# Antibody Fv design against a Mycoplasmatota histidine triad (HIT) hydrolase-like protein

Target (residues unprefixed): MFTNSLEKINMTTTNCVFCKIINNEIQAHVVAQNDLAIAFLDAFPVSNGHTLVIPKKHHQDFSRTPKEEMHAVTDLAQEVVKLLDRSDLNVHGYNYLSNQASIAGQEVFHFHLHIIPKYATKEGFGFKTNKVNILDLKEVMKLIKP

Starting Fv (heavy chain H: and light chain L:, each numbered sequentially): VH: QVQLQESGAEVMKPGASVKISCKATGYTFGYLIMEWMKQRPGGGLEYIGEIVPGFGFTYYNEKFKGKATFTADTSSNTAYMQLSSLTSEDSAVYYCARGDDGPDYWGQGTTLTVSS VL: DIELTQSPATLSVTPGDSVSLSCRASQSVEEILHWYQQKSHEPPRLLIKYIDELESGIPSRFSGSGSGTDFTLSINSVETEDFGMYFCGQSYYLPVTFGGGTKLEIK

Folding the sequences together gives this model.
């Protein structure tokens, strides 16, 4: 597995755990990488093969990540899924998600896309919904595009 | 909600060692940085260093190498800082803080008094 | 180490005044510059993250600005609860460093 020293921030380490992984200050189980993105196993997985795909540069979240780096993350995510599909893990499906802001569950403020293998309906990632104050769709569209 | 609870105030003699604890709740303890800071009376904040509990990573400010040692217990969500060979210069309030691109939630502080 | 220089050391104001606190870094810290408030006998509290991102629960009268090496915390219409110490901190370079603080006190 290659370390990318060109990604190192000049003689210092940022105060971000994912940046420490990118800079080889923290060892991670790297699954794959491309020019702008790196993929590694989640250290606290919810299922076997749970993988994080992140840009090599520090961007806080999905909406703050530049287009070219988002493309690199998405491309690498597809590569990772192909590796998982061919593996002896016998994955039956996947959930893909990224949390933006603390209210949505984001804890590490470096954009990351989760790839979460699914082996059974009640294994791995699950979610609950709570519908509150659902407006008419026409009203919502006027708020988005007045 | 994120909460950091530090151990209580300590009164120690020169030459002793002390271990300050910081129990975390409300987030994934192993993934986030736990930082340690020192503040002397009337003084500014000094960064001692940090630990990433789930990875065993530690970094120490050069000023505190050999003075401070960080450990963590992920089963109890508790970080520890040991200060060795205490002197009066170690008398201060010590804070743990959760970090991701900087400290965001802080413990209440542990007052350490070192006197002969 | 990155040196953060805060000015003024003390700022005496009347409630209702608007104020600006300065923080100057010895070199660029990118966007990883934060502002903290510390009241007597309390831990620091994060006010503003990433130069200008207001933390949840912090009143909108607080704002941050700046770029490069020069950063400003602004308080529009100071309230009595705002008196205390203010620190800037950078976390782009290790070790993490803090400014010496600005004391905001009642005139």
């Amino acid at each position: 597995m290659f370390t990318n020293s060109l990604e190192k921030i000049n003689m210092t380490t940022t105060n971000c755990v994912f940046c420490k992984i990118i800079n080889n200050e923290i060892q991670a189980h790297v699954v794959a990488q491309n020019d702008l993105a790196i993929a590694f196993l989640d250290a606290f997985p919810v299922s076997n093969g749970h993988t994080l795909v992140i840009p090599k540069k520090h961007h806080q979240d999905f909406s703050r990540t530049p287009k070219e780096e988002m493309h690199a993350v998405t491309d690498l995510a597809q590569e990772v899924v192909k590796l998982l599909d061919r593996s002896d893990l016998n994955v039956h499906g996947y959930n893909y998600l990224s949390n933006q802001a603390s209210i949505a569950g984001q804890e590490v403020f470096h954009f990351h896309l989760h790839i979460i293998p699914k082996y059974a309906t009640k294994e791995g990632f699950g979610f609950k919904t709570n519908k509150v104050n659902i407006l008419d769709l026409k009203e919502v569209m006027k708020l988005i595009k007045p | 909600q994120v909460q950091l609870q530090e151990s209580g105030a300590e009164v120690m003699k020169p030459g002793a060692s002390v271990k300050i604890s910081c129990k975390a709740t409300g987030y994934t303890f192993g993934y986030l940085i736990m930082e340690w800071m020192k503040q002397r009376p009337g003084g500014g904040l000094e960064y001692i260093g940090e630990i990433v509990p789930g990875f065993g990573f530690t970094y120490y400010n050069e000023k505190f190498k050999g003075k401070a040692t960080f450990t963590a217990d992920t089963s109890s969500n508790t970080a520890y800082m040991q200060l060795s060979s205490l002197t009066s210069e170690d008398s201060a309030v010590y804070y743990c803080a959760r970090g991701d691109d900087g400290p965001d939630y802080w413990g209440q502080g542990t007052t350490l008094t070192v006197s002969s | 180490d990155i040196e953060l220089t805060q000015s003024p050391a003390t700022l005496s104001v009347t409630p209702g005044d608007s104020v600006s606190l300065s923080c100057r870094a010895s070199q660029s810290v990118e966007e990883i510059l934060h502002w903290y408030q510390q009241k007597s006998h309390e831990p620091p509290r994060l006010l503003i993250k990433y130069i200008d991102e207001l933390e949840s629960g912090i009143p909108s009268r607080f704002s941050g600005s700046g770029s490069g090496t020069d950063f400003t915390l602004s308080i529009n219409s100071v309230e009595t609860e705002d008196f205390g110490m203010y620190f800037c901190g950078q976390s782009y370079y290790l070790p993490v460093t803090f400014g010496g603080g600005t004391k905001l006190e009642i005139k």

All structures and binding outcomes here were computed, not measured.

## Step 1: H:F57G/H:D101Q/L:L94F

H:F57G/H:D101Q/L:L94F was predicted to be a far worse binder than the parent sequence. In the parent, H:F57 of CDR-H2 lay against K20, E25 and I26, H:D101 of CDR-H3 hydrogen-bonded to N15 and H58, and L:L94 of CDR-L3 touched T13. The variant could not be placed reliably on the target. Losing the aromatic ring may have contributed, but the three replacements could not be separated, and none was kept.

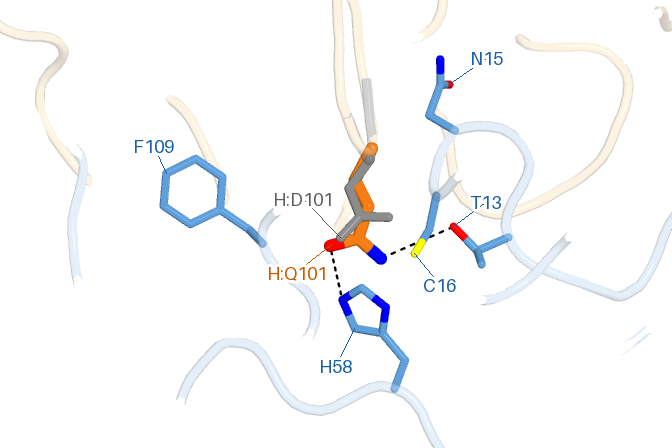
H:D101Q near target T13, N15, C16, H58 and F109, with the old side chain gray, the new one orange and target residues blue. These views use one predicted model apiece and draw its polar contacts as dashes; the description keeps to bonds found in a majority of the models.

## Step 2: H:D101E/L:Y93L/L:L94K

One would expect the H:D101E/L:Y93L/L:L94K variant to bind more weakly than the parent sequence. The longer H:E101 lost both hydrogen bonds and only grazed T13, N15 and H58. L:L93 preserved the contact with T12, but L:K94 put a positive charge near K20. CDR-L2 also let go of Q60 and R64. Repulsion and lost bonds were both plausible causes, and the parent stayed.

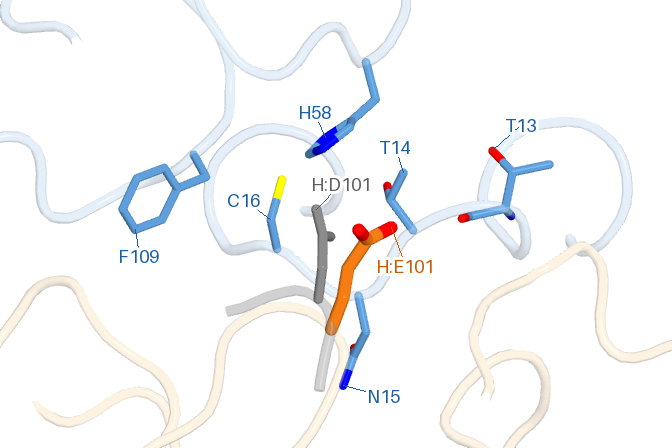
H:D101E with target T13, T14, N15, C16, H58 and F109.

## Step 3: L:Y92M

Given L:Y92M, the model expected essentially unaltered binding. The CDR-L3 tyrosine had rested against T14, whereas methionine made a backbone-to-backbone hydrogen bond with that residue. Such a bond needs no particular side chain, which suggested that the ring was dispensable. The replacement was not carried forward.

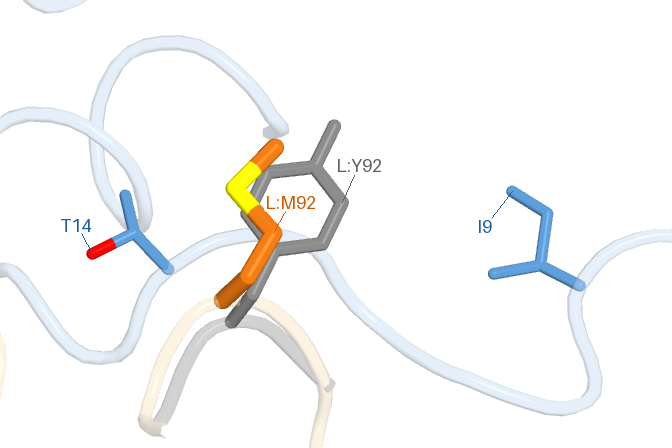
L:Y92M beside target I9 and T14.

## Step 4: H:I33Y

The H:I33Y variant was predicted to bind far less tightly than the parent sequence. The CDR-H1 isoleucine had fitted against N15, C16 and K20, and with tyrosine no dependable complex emerged. This lone replacement probably brought too much bulk to a closely fitted spot, so isoleucine stayed.

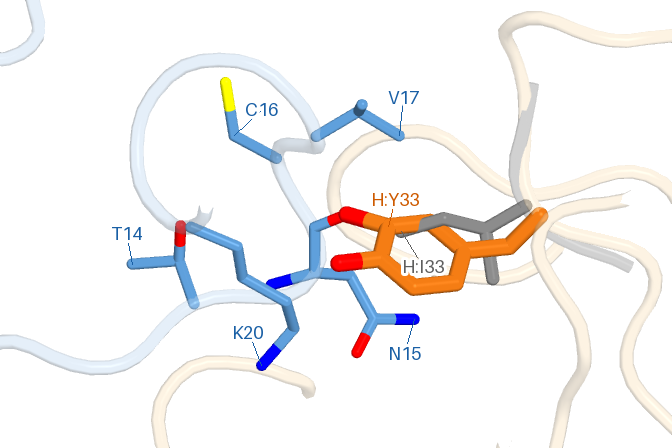
H:I33Y among target T14, N15, C16, V17 and K20.

## Step 5: H:T28K/H:Y31D/H:D101I

Adding H:T28K/H:Y31D/H:D101I was expected to make binding much weaker. In the parent's CDR-H1, H:T28 touched F44 and hydrogen-bonded to E107, while H:Y31 lay against F18, D42, A43 and F44, bonding to D42 and the A43 backbone. The variant's binding mode was uncertain. An aspartate facing the acidic D42 was a likely liability, although the other replacements, including the one in CDR-H3, may have contributed. All were dropped.

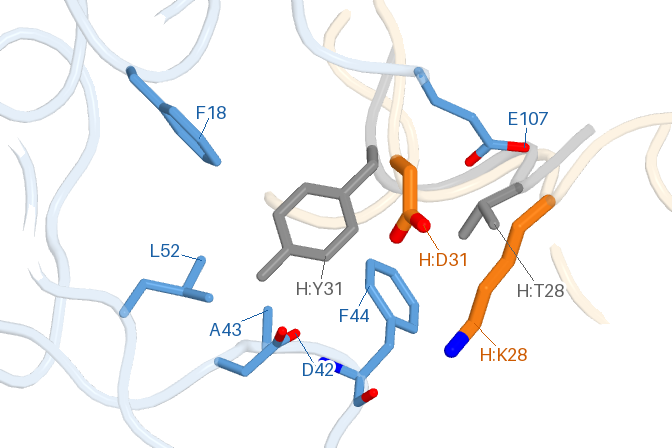
H:Y31D and H:T28K laid onto the parent's pose, with target F18, D42, A43, F44, L52 and E107.

## Step 6: H:D101L

H:D101L was probably a neutral change for predicted binding. Leucine gave up the hydrogen bond to H58 but kept the backbone pairing with N15, and it nestled against T14, C16 and H58. Nonpolar contact apparently made up for the polar bond, so losing the acid was unlikely by itself to explain the earlier results. The parent sequence retained aspartate.

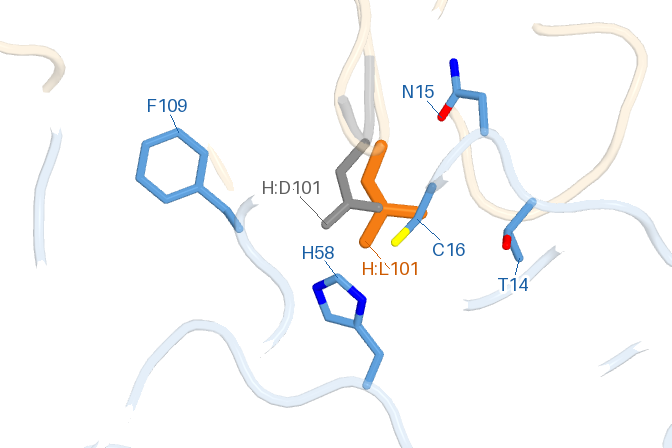
H:D101L with target T14, N15, C16, H58 and F109.

## Step 7: L:V96A

One would expect the L:V96A variant to bind about as tightly as the parent sequence. This CDR-L3 valine had only brushed N15, and alanine made no lasting contact with the target. There was seemingly little to lose by trimming it, and valine remained.

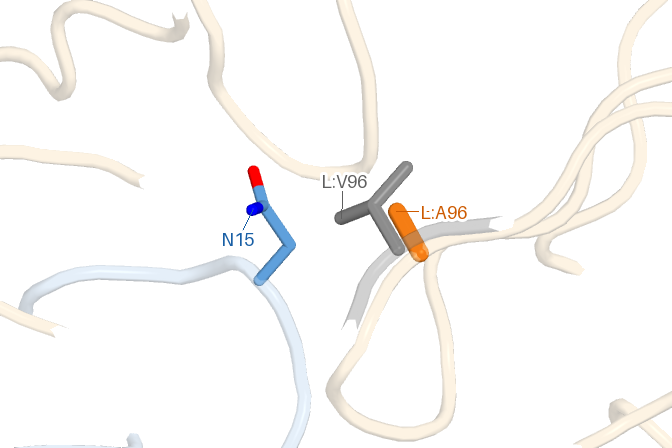
L:V96A beside target N15.

## Step 8: H:I33V/H:F57I/H:D101Y

Given H:I33V/H:F57I/H:D101Y, the model expected greatly diminished binding. The replacements shrank two hydrophobic side chains flanking K20 and put a large ring where aspartate had met N15 and H58. No reliable complex was obtained, so poorer filling could not be distinguished from crowding. The set was discarded.

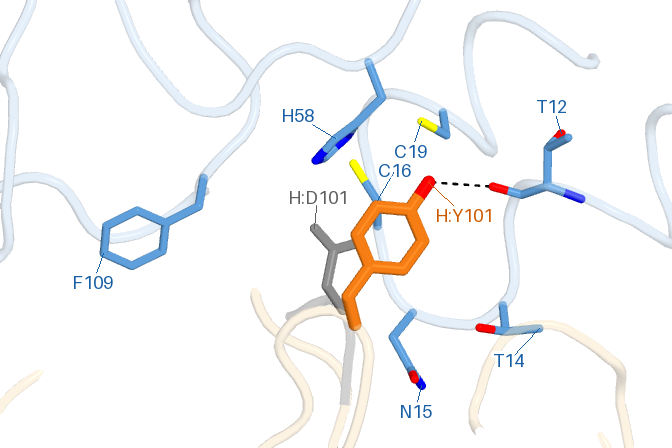
H:D101Y amid target T12, T14, N15, C16, C19, H58 and F109.

## Step 9: H:G102E

The H:G102E variant was predicted to bind about as well as the parent sequence. The CDR-H3 glycine had lightly touched N15, while glutamate skimmed F109 and found no charged partner. Nearby, H:D100 traded side-chain contact with F109 for C16, and H:D101 no longer leaned on H58. These shifts appeared to balance, and glycine stayed.

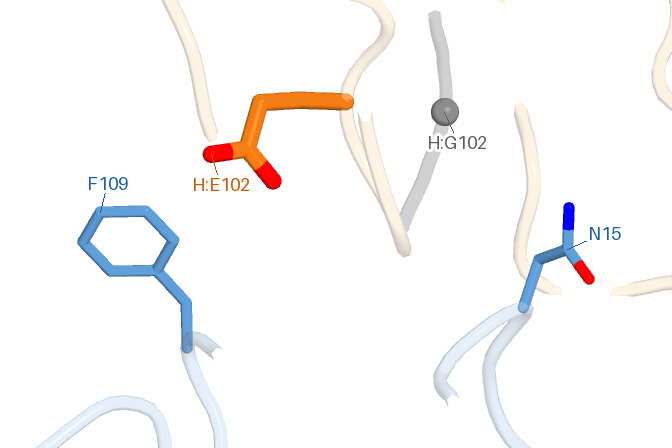
H:G102E near target N15 and F109.

## Step 10: H:T28D

Adding H:T28D was expected to make little difference to binding. Aspartate kept the backbone hydrogen bond to E107, but lost threonine's side-chain bond and its contact with F44. It also brought a negative charge close to E107. The contacts did not explain why this was tolerated, and the replacement was not adopted.

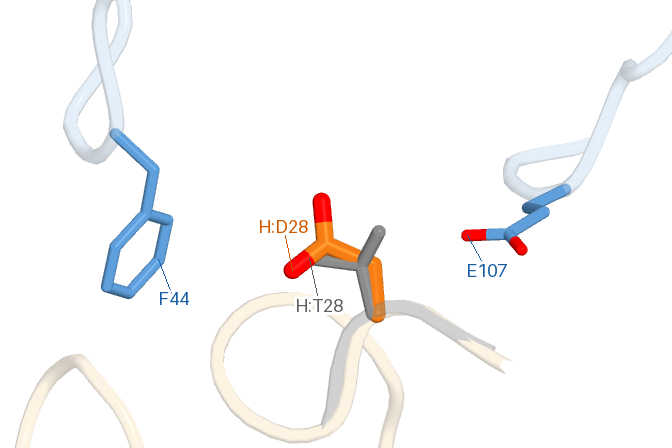
H:T28D with target F44 and E107.

## Step 11: H:V52L/H:F57S/H:D100G

H:V52L/H:F57S/H:D100G was probably a worse binder, according to the prediction. In CDR-H2, position 52 moved from K20 and I26 to V17, and H:S57 scarcely reached I26. H:G100 made a backbone bond to N15 but abandoned V108 and F109. The whole Fv shifted, gaining contacts with V17 and M11 while losing others, including the salt bridge from H:E50 to K20. Removing two supporting side chains may have unseated it. The parent sequence stood.

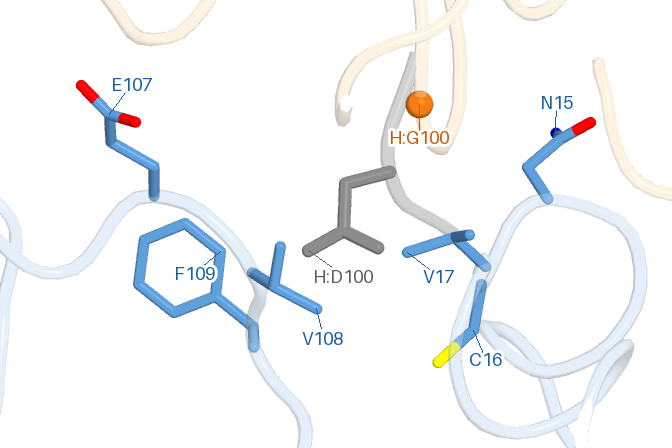
H:D100G with target N15, C16, V17, E107, V108 and F109.

## Step 12: H:Y31V/H:E35L/L:Y50D

One would expect the H:Y31V/H:E35L/L:Y50D variant to bind far more weakly than the parent sequence. Valine could not reproduce the side-chain hydrogen bonds of H:Y31, nor leucine the bond from H:E35 of CDR-H1 to N15. The CDR-L2 replacement removed a ring that had rested on Q60. The variant's placement was too uncertain to show which loss mattered, and it was set aside.

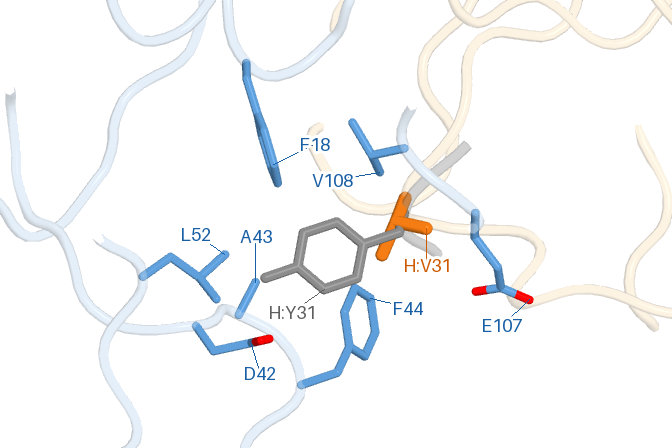
H:Y31V with target F18, D42, A43, F44, L52, E107 and V108.

## Step 13: H:G54S

Given H:G54S, the model expected about the same binding. Both glycine and serine at this CDR-H2 position made only glancing contact with F44. H:Y31, however, lost its hydrogen bonds to D42 and A43 and picked up contact with V108, suggesting that those bonds were replaceable. Glycine was retained.

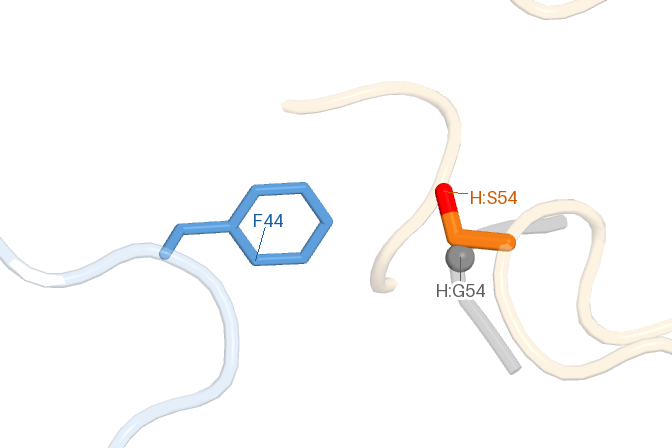
H:G54S beside target F44.

## Step 14: H:Y31R

The H:Y31R variant was predicted to bind more tightly than the parent sequence. Arginine gave up tyrosine's contacts with F18 and A43, but formed salt bridges with both D42 and E107 while lying along F44 and V108. H:F55 also reached F44, although H:D101 and L:Y92 lost side-chain contact with H58 and T14, respectively. A long cationic side chain seemed well matched to the two acids, consistent with the poor predictions for the sets containing aspartate or valine here. This variant became the parent sequence.

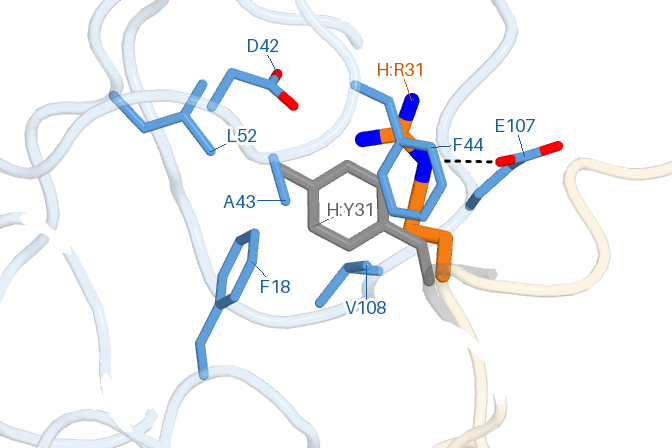
H:Y31R with target F18, D42, A43, F44, L52, E107 and V108.

## Step 15: L:S91Y

Adding L:S91Y was expected to leave binding much as it was. Like serine, tyrosine at this CDR-L3 position sat against N15. Elsewhere, H:R98 gained a salt bridge to E107, and CDR-H3 added hydrogen bonds to V17 and N15. Meanwhile H:T28 lost its bonds to E107, and H:R31 left V108. Gains and losses apparently cancelled, and the replacement was not kept.

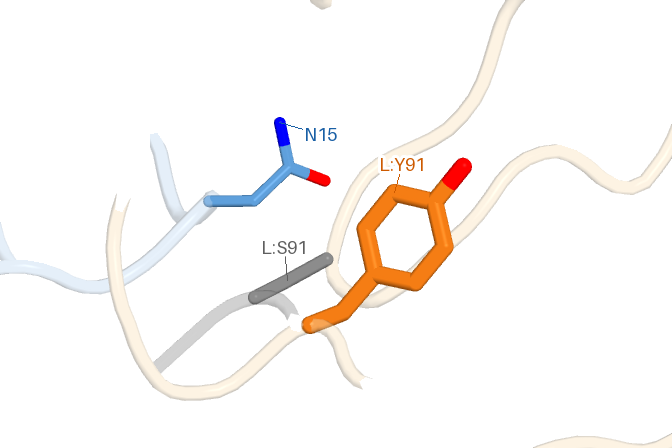
L:S91Y beside target N15.

## Step 16: H:D100N

H:D100N was probably a better binder, by prediction. The CDR-H3 aspartate had touched V108 and F109 and hydrogen-bonded to the F109 backbone. Asparagine lost the V108 contact but bonded to the backbones of both E107 and F109. Its amide can donate as well as accept hydrogen bonds, and it removed a negative charge near E107, either of which could explain the gain. H:N100 joined H:R31 in the parent sequence.

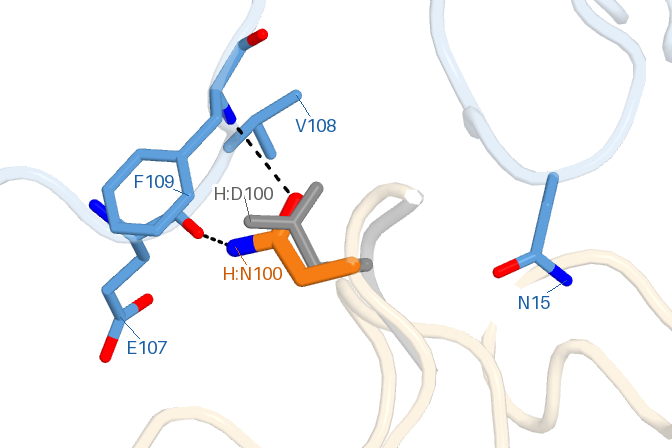
H:D100N with target N15, E107, V108 and F109.

## Step 17: H:E35Q/H:F57Y/L:S91A

One would expect the H:E35Q/H:F57Y/L:S91A variant to bind more tightly than the parent sequence. H:Q35 hydrogen-bonded to N15, which glutamate by then only brushed. H:Y57 kept the ring against K20, E25 and I26 and added a hydrogen bond to K20. L:A91 stayed against N15 and made a backbone bond to T13. H:R31 and L:Y92 gained bonds to F44 and T14, respectively, while contacts from H:R31 to V108 and H:F55 to V17 disappeared. The added hydrogen bonds plausibly helped, though no single replacement could be credited. All three were kept.

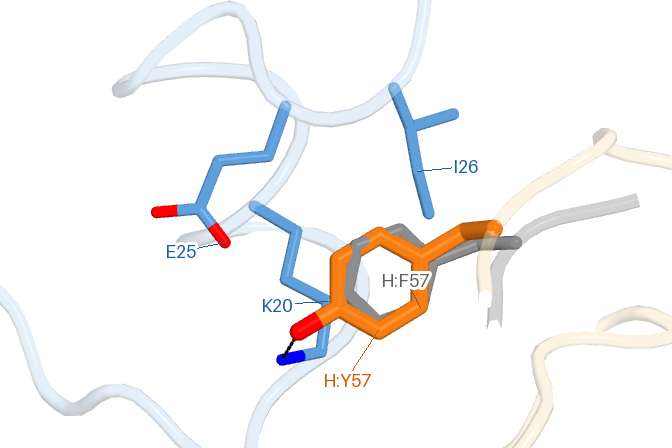
H:F57Y against target K20, E25 and I26.

## Final design

The best design carried H:Y31R/H:E35Q/H:F57Y/H:D100N/L:S91A. It was predicted to bind far better than the starting Fv, with a confidently modelled interface.

Final sequence: VH: QVQLQESGAEVMKPGASVKISCKATGYTFGRLIMQWMKQRPGGGLEYIGEIVPGFGYTYYNEKFKGKATFTADTSSNTAYMQLSSLTSEDSAVYYCARGNDGPDYWGQGTTLTVSS VL: DIELTQSPATLSVTPGDSVSLSCRASQSVEEILHWYQQKSHEPPRLLIKYIDELESGIPSRFSGSGSGTDFTLSINSVETEDFGMYFCGQAYYLPVTFGGGTKLEIK

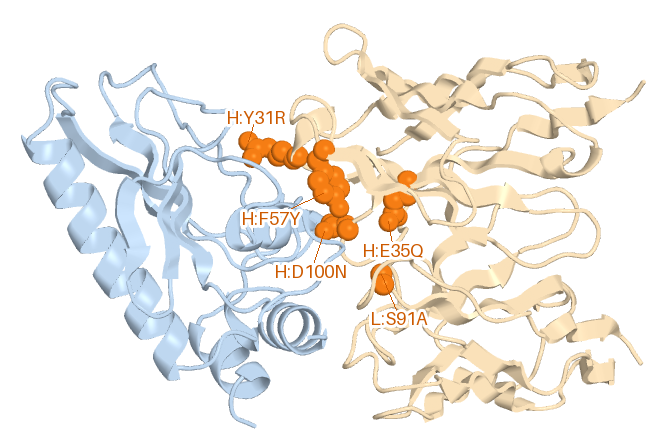
The final complex, with the target pale blue, the binder pale orange and side chains differing from the start as orange spheres.

## What the target wants from a binder

The predictions favored a long, positive side chain at H:31, bridging D42 and E107 alongside F44, and a neutral amide at H:100, bonding to the E107 and F109 backbones. These two preferences rested on single replacements.

Around V17, K20 and I26, they favored a close hydrophobic fit from H:I33, H:V52 and an aromatic ring at H:57, with H:E50 countering the charge of K20. The T13–N15 loop was held largely by hydrogen bonds from H:Q35 and the CDR-H3 and CDR-L3 backbones. H:101 accepted aspartate or leucine, both preserving the backbone pairing with N15. L:Y50 and L:E53 supplied contacts with Q60 and R64.

The clearest thing to avoid was a bulky ring at H:33. Weaker predicted binding also accompanied loss of the H:57 ring, aspartate or valine at H:31, and lysine at L:94 near K20, though only in combined replacements. The single changes tried at H:28, H:54, H:102, L:91, L:92 and L:96 made little predicted difference.